Biochemist: The target is a sigma24 family protein from Kineococcus, a specialized sigma factor of DNA-directed RNA polymerase.

Its sequence, possibly a single domain, is: MSQGFEEFVVRRGPALQRLARGLVPDPADAADVVEEVLARALLGWRRIGDGADPVVQVDRMLVRESAARRRRMVRGRRPPAAVTVPPGAGNGPDDRDALFAAVRALPPAQRAAVALRHLDGLSDERIAAVLGTTPAAVRADADRGLAALRARVPSPS

The starting nanobody is: EVQLVESGGGLVQPGGSLTLSCAASGSTSGIILFAWYRQAPGKKRELVAGIVGKAITNYMDSVKGRFTISRDNAKNSVYLQMNSLRAEDTAVYYCTAVTLDSRRPGATKYWGQGTLVTVSS

Folding the sequences together gives this model.
Amino acid sequence: MSQGFEEFVVRRGPALQRLARGLVPDPADAADVVEEVLARALLGWRRIGDGADPVVQVDRMLVRESAARRRRMVRGRRPPAAVTVPPGAGNGPDDRDALFAAVRALPPAQRAAVALRHLDGLSDERIAAVLGTTPAAVRADADRGLAALRARVPSPS
Amino acid sequence: EVQLVESGGGLVQPGGSLTLSCAASGSTSGIILFAWYRQAPGKKRELVAGIVGKAITNYMDSVKGRFTISRDNAKNSVYLQMNSLRAEDTAVYYCTAVTLDSRRPGATKYWGQGTLVTVSS
Repeated sequence: MSQGFEEFVVRRGPALQRLARGLVPDPADAADVVEEVLARALLGWRRIGDGADPVVQVDRMLVRESAARRRRMVRGRRPPAAVTVPPGAGNGPDDRDALFAAVRALPPAQRAAVALRHLDGLSDERIAAVLGTTPAAVRADADRGLAALRARVPSPS
Repeated sequence: EVQLVESGGGLVQPGGSLTLSCAASGSTSGIILFAWYRQAPGKKRELVAGIVGKAITNYMDSVKGRFTISRDNAKNSVYLQMNSLRAEDTAVYYCTAVTLDSRRPGATKYWGQGTLVTVSS
């Protein structure tokens, strides 16, 4: 195994799992998507690990796989589940299930921007590189997505 | 949480073969990556082979073509087939697993206790 790949998995795996939970349309598939993406990254690791930004490259692979799975689900004509969750709350894993479901329910551009910014923790510049867009478009989509999440939840302090 | 137990080490002549086994038990559903490390006397621990999923593998250069890592998900086990063994392969071999759990923050790496392989005439 390349010397950098296991370190990458340990460092980035948790963020990839959170990202998949927000993007993959069937949450039961999120772990499988992360595994598939990491397997593809291992096969290409000489190129990816030596490249300018392995985080962007692997996140792009995850975004693309999530979109592909969503296209397959739409052909199967399953309606997406609607959920309501608090934005940005919760620190334990189980407290976040409803938040992830609300992110999955966002419109596509808002979903991607919110997930990459707030579930993964990327800068708007890196998100723009992942999505093939501008940082300004990322900010607009993330702000609209956050507003949509907050509108779904009562505002206690 | 995850326990890893290696077996299959021993004394073998140069050119011989061994199969190492690593059985995982406990909370094994989140294992994303298995790997084998080795540590020869007086040397740093080094990565030998890794496997992601069922069959996506990678090897250090000096063992390519001689060693094969494989995984049996039904038994939660990983194996290292070692052929054409050389004196330089003498080391304690360790199994590792990395877990990702969607309900827990962080990744966790687990280590076995090691199994000794000695290649000597």

Where do they meet?

Structural biologist: On a largely helical surface, including target Glu6 to Gln17 and Glu35 to Leu43. Numbering is sequential along each chain, with no antibody scheme. Every structure and outcome here is computed rather than measured. Each design is compared with the baseline, the best so far.

Biochemist: Binder Gly106, in CDR3, grazes target Pro14. Does Gly106Thr retain, exceed or fall short of the starting design's binding?

Structural biologist: It is predicted to far exceed it, and becomes the baseline. Threonine still only grazes Pro14, though binder Pro105 now rests against that residue. The less flexible backbone may steady the loop.

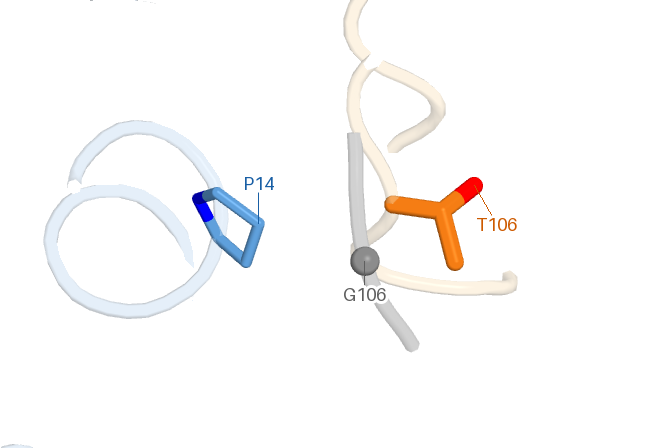
Gly106Thr beside target Pro14, with the old residue gray, the new one orange and the target blue. Throughout, dashed lines are the polar contacts of just the one model drawn; the text follows the consensus of the predictions, so the two can differ.

Biochemist: In CDR2, Asn58 touches target Met1 and Leu42 and hydrogen-bonds to the Leu42 backbone. Is binding enhanced by Asn58Val?

Structural biologist: No, predicted binding is diminished, so asparagine stays. Valine touches target Leu42 and Leu43, and binder Val52 loses target Phe5. The hydrogen bond goes too, but that need not be the cause.

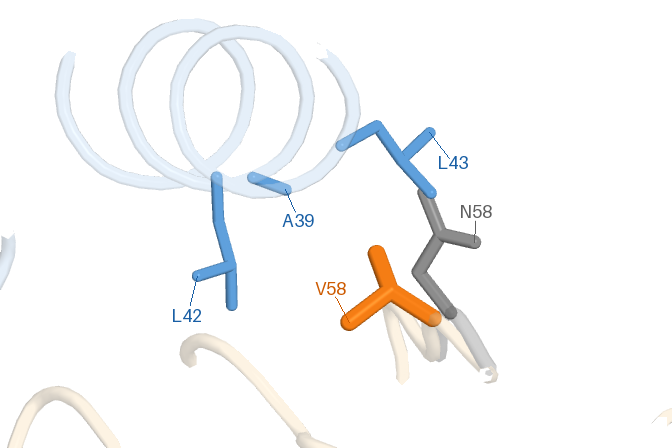
Asn58Val near target Ala39, Leu42 and Leu43, with the old binder laid onto the new pose.

Biochemist: Pro105 in CDR3 lies against target Pro14. If the binder carried Pro105Arg, would binding get stronger?

Structural biologist: No, it is expected to weaken. Arginine touches target Arg18, but its positive charge sits near both Arg18 and Arg96, which probably repel it. Binder Val52 again loses Phe5.

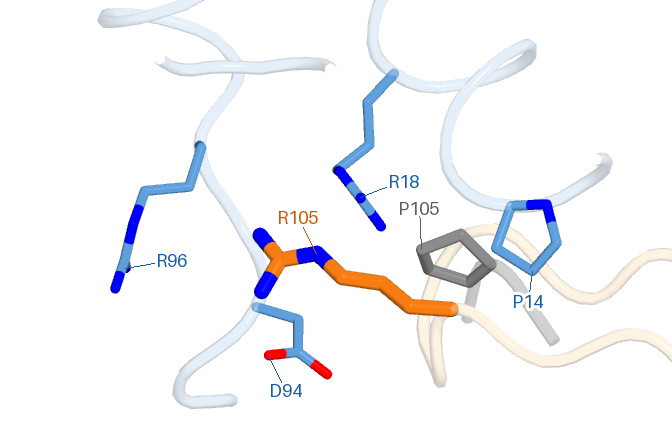
Pro105Arg with target Pro14, Arg18, Asp94 and Arg96.

Biochemist: Val52 in CDR2 contacts target Phe5, Leu38, Ala39 and Leu42. Is Val52Leu likely to be harmful?

Structural biologist: No, it is predicted to be beneficial, and joins the baseline. Leucine keeps Phe5, Leu38 and Ala39, though not Leu42. With no new partners, it may simply fill this hydrophobic patch more snugly.

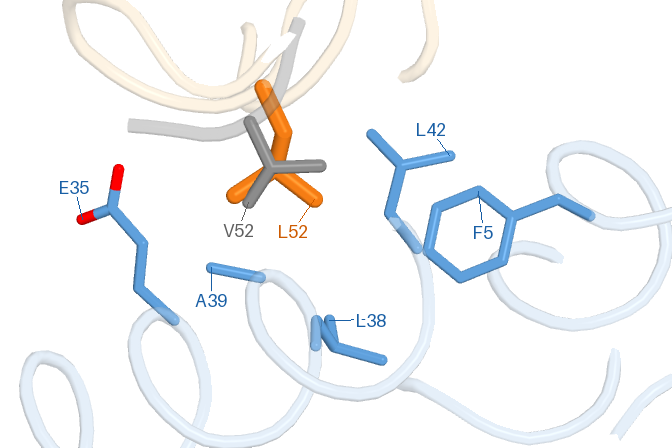
Val52Leu among target Phe5, Leu38, Ala39 and Leu42.

Biochemist: In this baseline, binder Asn58 just rests against target Leu42. Does Asn58Leu help, hurt or make no difference?

Structural biologist: It hurts in the prediction. Leucine still touches Leu42, as binder Leu52 now does, but binder Leu33 loses target Phe5, and binder Pro105 loses target Pro14 and Gln17. That suggests a shift in how the nanobody sits.

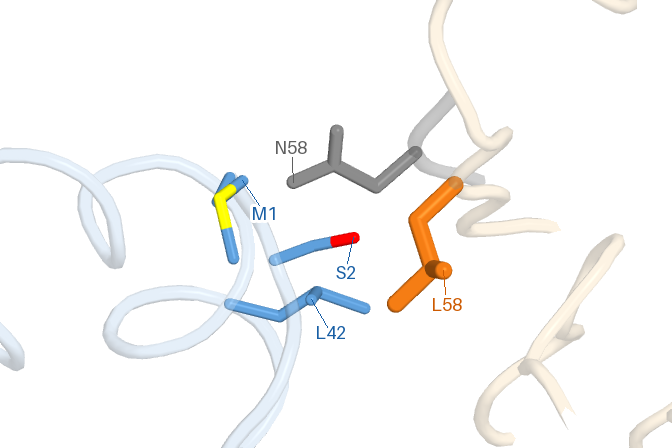
Asn58Leu with target Met1, Ser2 and Leu42.

Biochemist: Leu100 in CDR3 lies along target Gly13, Pro14 and Gln17. How does Leu100Phe compare with the baseline?

Structural biologist: Its computed binding falls far short. The ring reaches target Val9 and Leu38 but leaves Pro14. Binder Leu52 loses Phe5, and binder Lys109 loses its salt bridge to target Glu7. The ring is probably too bulky to fit without disturbing other contacts.

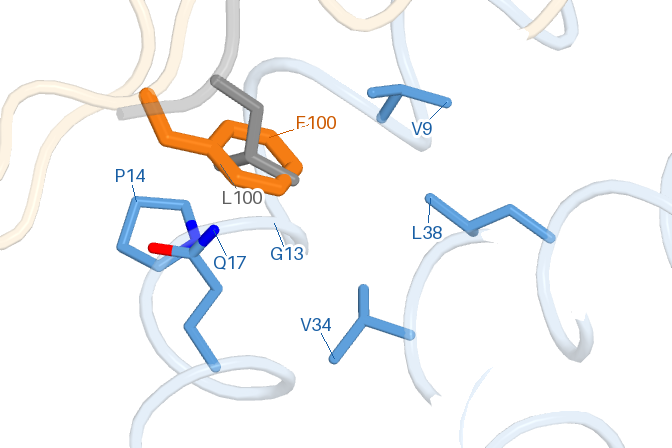
Leu100Phe among target Val9, Gly13, Pro14, Gln17 and Leu38.

Biochemist: Binder Leu52 sits against target Phe5, Leu38 and Ala39. Does Leu52Asp enhance binding?

Structural biologist: No, predicted binding is greatly diminished. This design cannot be placed reliably, so its contacts are unknown. Burying a carboxylate among nonpolar side chains would plausibly be costly, since it sheds water and gains no partner.

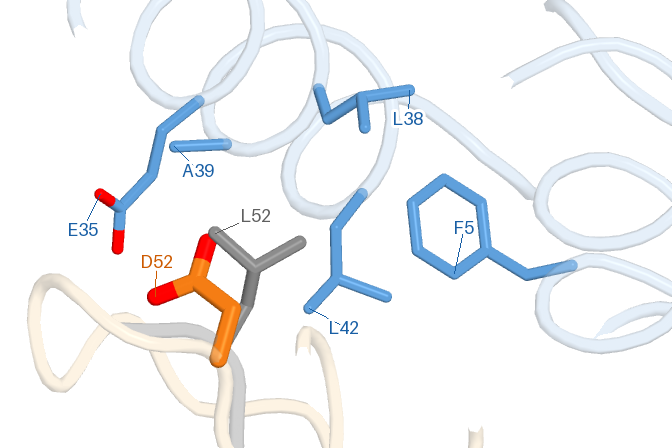
Leu52Asp laid onto the earlier design's pose, near target Phe5, Leu38 and Ala39.

Biochemist: Binder Pro105 currently touches target Pro14 and Gln17. Would Pro105Phe strengthen binding?

Structural biologist: Yes, modelled binding gets stronger, and the change is carried forward. Phenylalanine leaves Pro14 and contacts target Gln17, Arg18, Arg21, Asn91 and Phe100. An uncharged aromatic ring can lie favorably against arginines and other rings, which likely explains the gain.

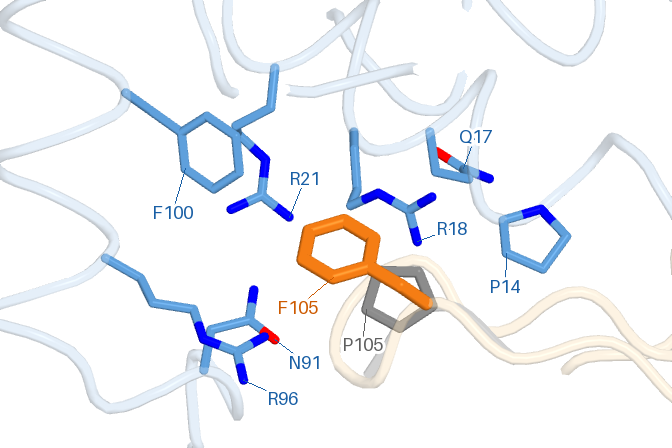
Pro105Phe with target Pro14, Gln17, Arg18, Arg21, Asn91 and Phe100.

Biochemist: Thr96, at the base of CDR3, hydrogen-bonds to target Glu6. Is Thr96Ser likely to do harm?

Structural biologist: No, it is predicted to be neutral, and the baseline stands. Serine keeps the hydrogen bond, so threonine's methyl group seems to add little.

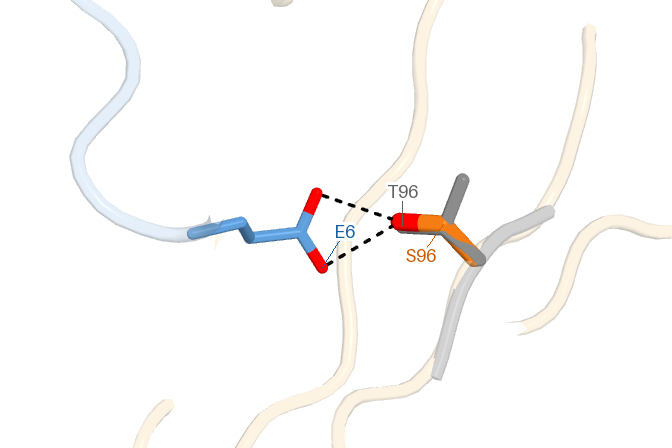
Thr96Ser beside target Glu6.

Biochemist: Gly53 in CDR2 only brushes target Glu35. How would you rate Gly53Lys?

Structural biologist: Neutral, as computed, so glycine stays. Lysine forms a salt bridge with Glu35, and binder Lys54 forms another with target Asp32. However, binder Leu33, Leu52 and Val98 lose target Phe5, Leu38 and Val9, respectively. The gains and losses may cancel.

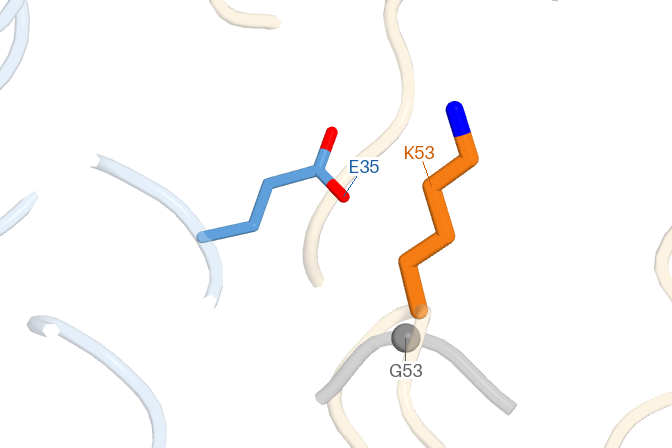
Gly53Lys beside target Glu35.

Biochemist: Binder Asn58 now touches target Leu42 and hydrogen-bonds to its backbone. Does Asn58Ile retain, exceed or fall short of baseline binding?

Structural biologist: It is predicted to retain it, and is not adopted. Isoleucine touches target Met1 and Leu42, while binder Arg45 gains a backbone hydrogen bond to target Gln3. Asparagine's own bond thus appears dispensable. The contacts don't clearly explain why isoleucine is tolerated when valine and leucine, in earlier baselines, are not.

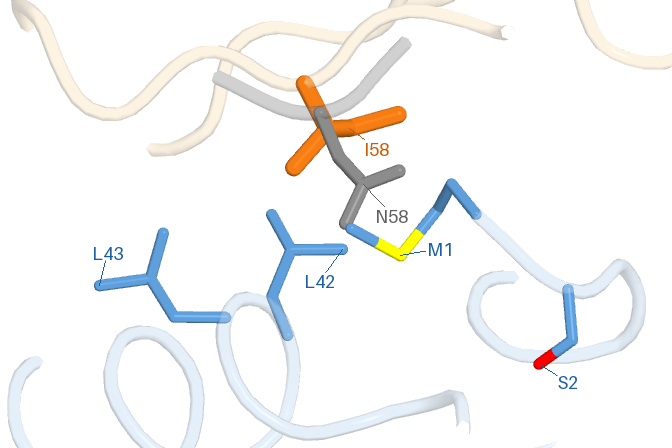
Asn58Ile with target Met1, Ser2, Leu42 and Leu43.

Biochemist: Binder Phe105 contacts target Gln17, Arg18, Arg21, Asn91 and Phe100. Is binding enhanced by Phe105Arg?

Structural biologist: No, it is sharply diminished in the prediction. The ring's contacts vanish, a positive charge sits near Arg18, and binder Leu52 trades target Phe5 for Leu42. Lost packing and repulsion probably add together.

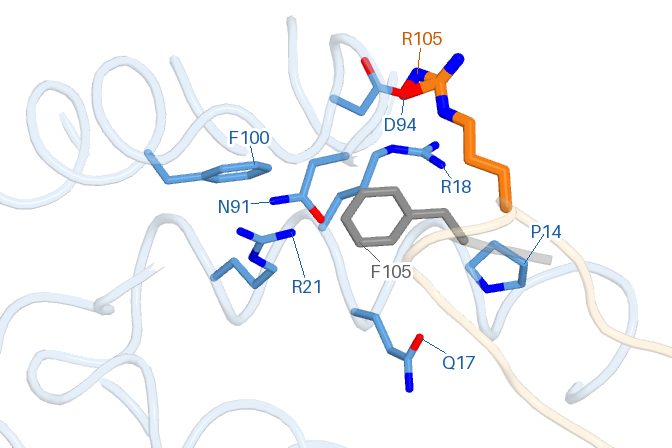
Phe105Arg among target Gln17, Arg18, Arg21, Asn91 and Phe100.

Biochemist: Ala107 in CDR3 touches target Val10 and Pro14. With Ala107Met, would binding get stronger?

Structural biologist: No, it is expected to weaken greatly. Methionine meets target Val9 and Gly13 instead, while binder Ile32, Leu52 and Val98 lose target Glu35, Phe5 and Val9, respectively. The longer side chain seems to wedge the surfaces out of alignment.

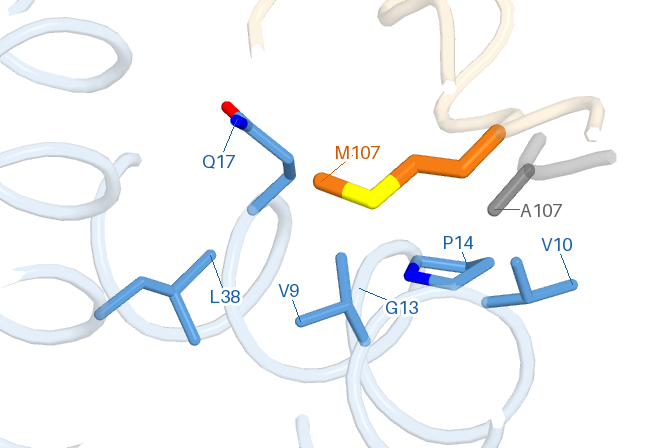
Ala107Met with target Val9, Val10, Gly13 and Pro14.

Biochemist: Ser102 in CDR3 makes only glancing contact with target Gln17, Arg21 and Ala31. Is Ser102Gly likely to be harmful?

Structural biologist: No, the prediction is neutral, and serine stays. Glycine still skims Gln17 and Arg21, suggesting that the hydroxyl contributes little.

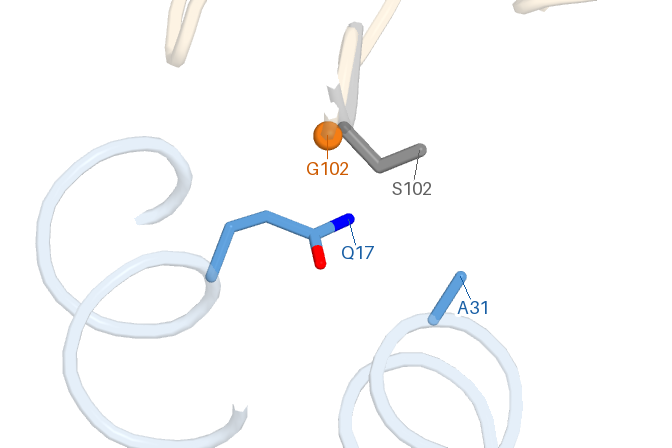
Ser102Gly near target Gln17 and Ala31.

Biochemist: Back at binder Ala107, against target Val10 and Pro14, does Ala107Arg help, hurt or do neither?

Structural biologist: It hurts predicted binding badly. No dependable arrangement of the complex emerges, so I can only infer that a long, charged side chain lacks room against this nonpolar stretch of helix.

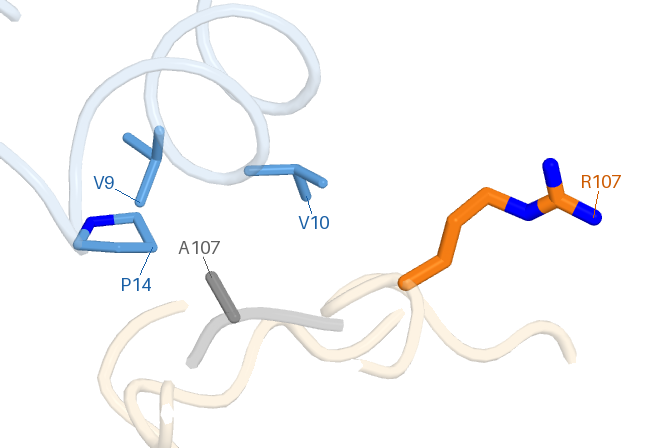
Ala107Arg laid onto the earlier design's pose, near target Val9, Val10 and Pro14.

Biochemist: Binder Thr96 has its hydrogen bond to target Glu6. Where does Thr96Tyr stand against the baseline?

Structural biologist: It retains about the same computed binding, so threonine stays. Tyrosine only brushes target Glu6 and Val10, and binder Tyr37 also loses its bond to Glu6. Binder Asn58 gains a hydrogen bond to that glutamate and binder Leu47 touches it, which may compensate.

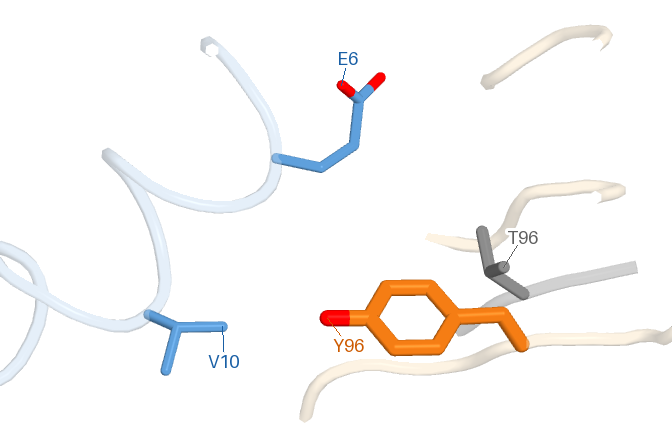
Thr96Tyr with target Glu6 and Val10.

Biochemist: With binder Ala107 still touching target Val10 and Pro14, is binding enhanced by Ala107Leu?

Structural biologist: No, predicted binding drops steeply, and the placement is too uncertain to read contacts from. Leucine, methionine and arginine all fare poorly here, which points to size more than charge.

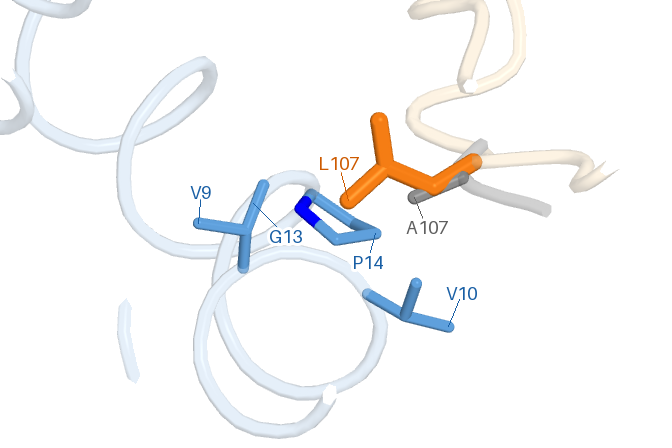
Ala107Leu with target Val9, Val10, Gly13 and Pro14.

Biochemist: Which design comes out best overall?

Structural biologist: Val52Leu + Pro105Phe + Gly106Thr, which has a confidently modelled interface and is predicted to bind far better than the start.

Its sequence is: EVQLVESGGGLVQPGGSLTLSCAASGSTSGIILFAWYRQAPGKKRELVAGILGKAITNYMDSVKGRFTISRDNAKNSVYLQMNSLRAEDTAVYYCTAVTLDSRRFTATKYWGQGTLVTVSS

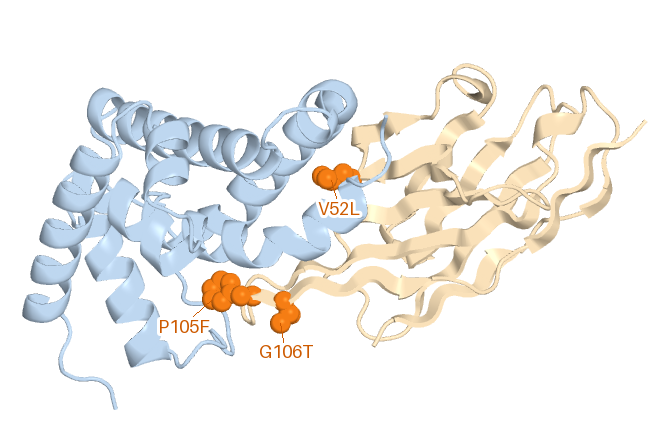
The whole final complex, with the target pale blue, the binder pale orange and the side chains of Val52Leu + Pro105Phe + Gly106Thr as orange spheres.

Biochemist: So what does this target want from a binder?

Structural biologist: The predictions favor nonpolar side chains sized to each patch. On the binder, that means leucine at 52 against target Phe5, Leu38 and Ala39, and phenylalanine at 105 among target Arg18, Arg21 and Phe100. Along the target helix from Val10 to Gln17, they favor leucine at 100 and a small alanine at 107, with threonine rather than glycine at 106, perhaps to support the loop.

Polar contacts center on target Glu6, which meets binder Tyr37, Thr96 and Lys109, although position 96 also accepts serine or tyrosine. Lysine at 53 and glycine at 102 make little predicted difference, so an added salt bridge is no guarantee of a gain.

The predictions argue against aspartate at 52, arginine at 105, phenylalanine at 100 and bulky side chains at 107. At 58, they favor asparagine or isoleucine and disfavor valine and leucine.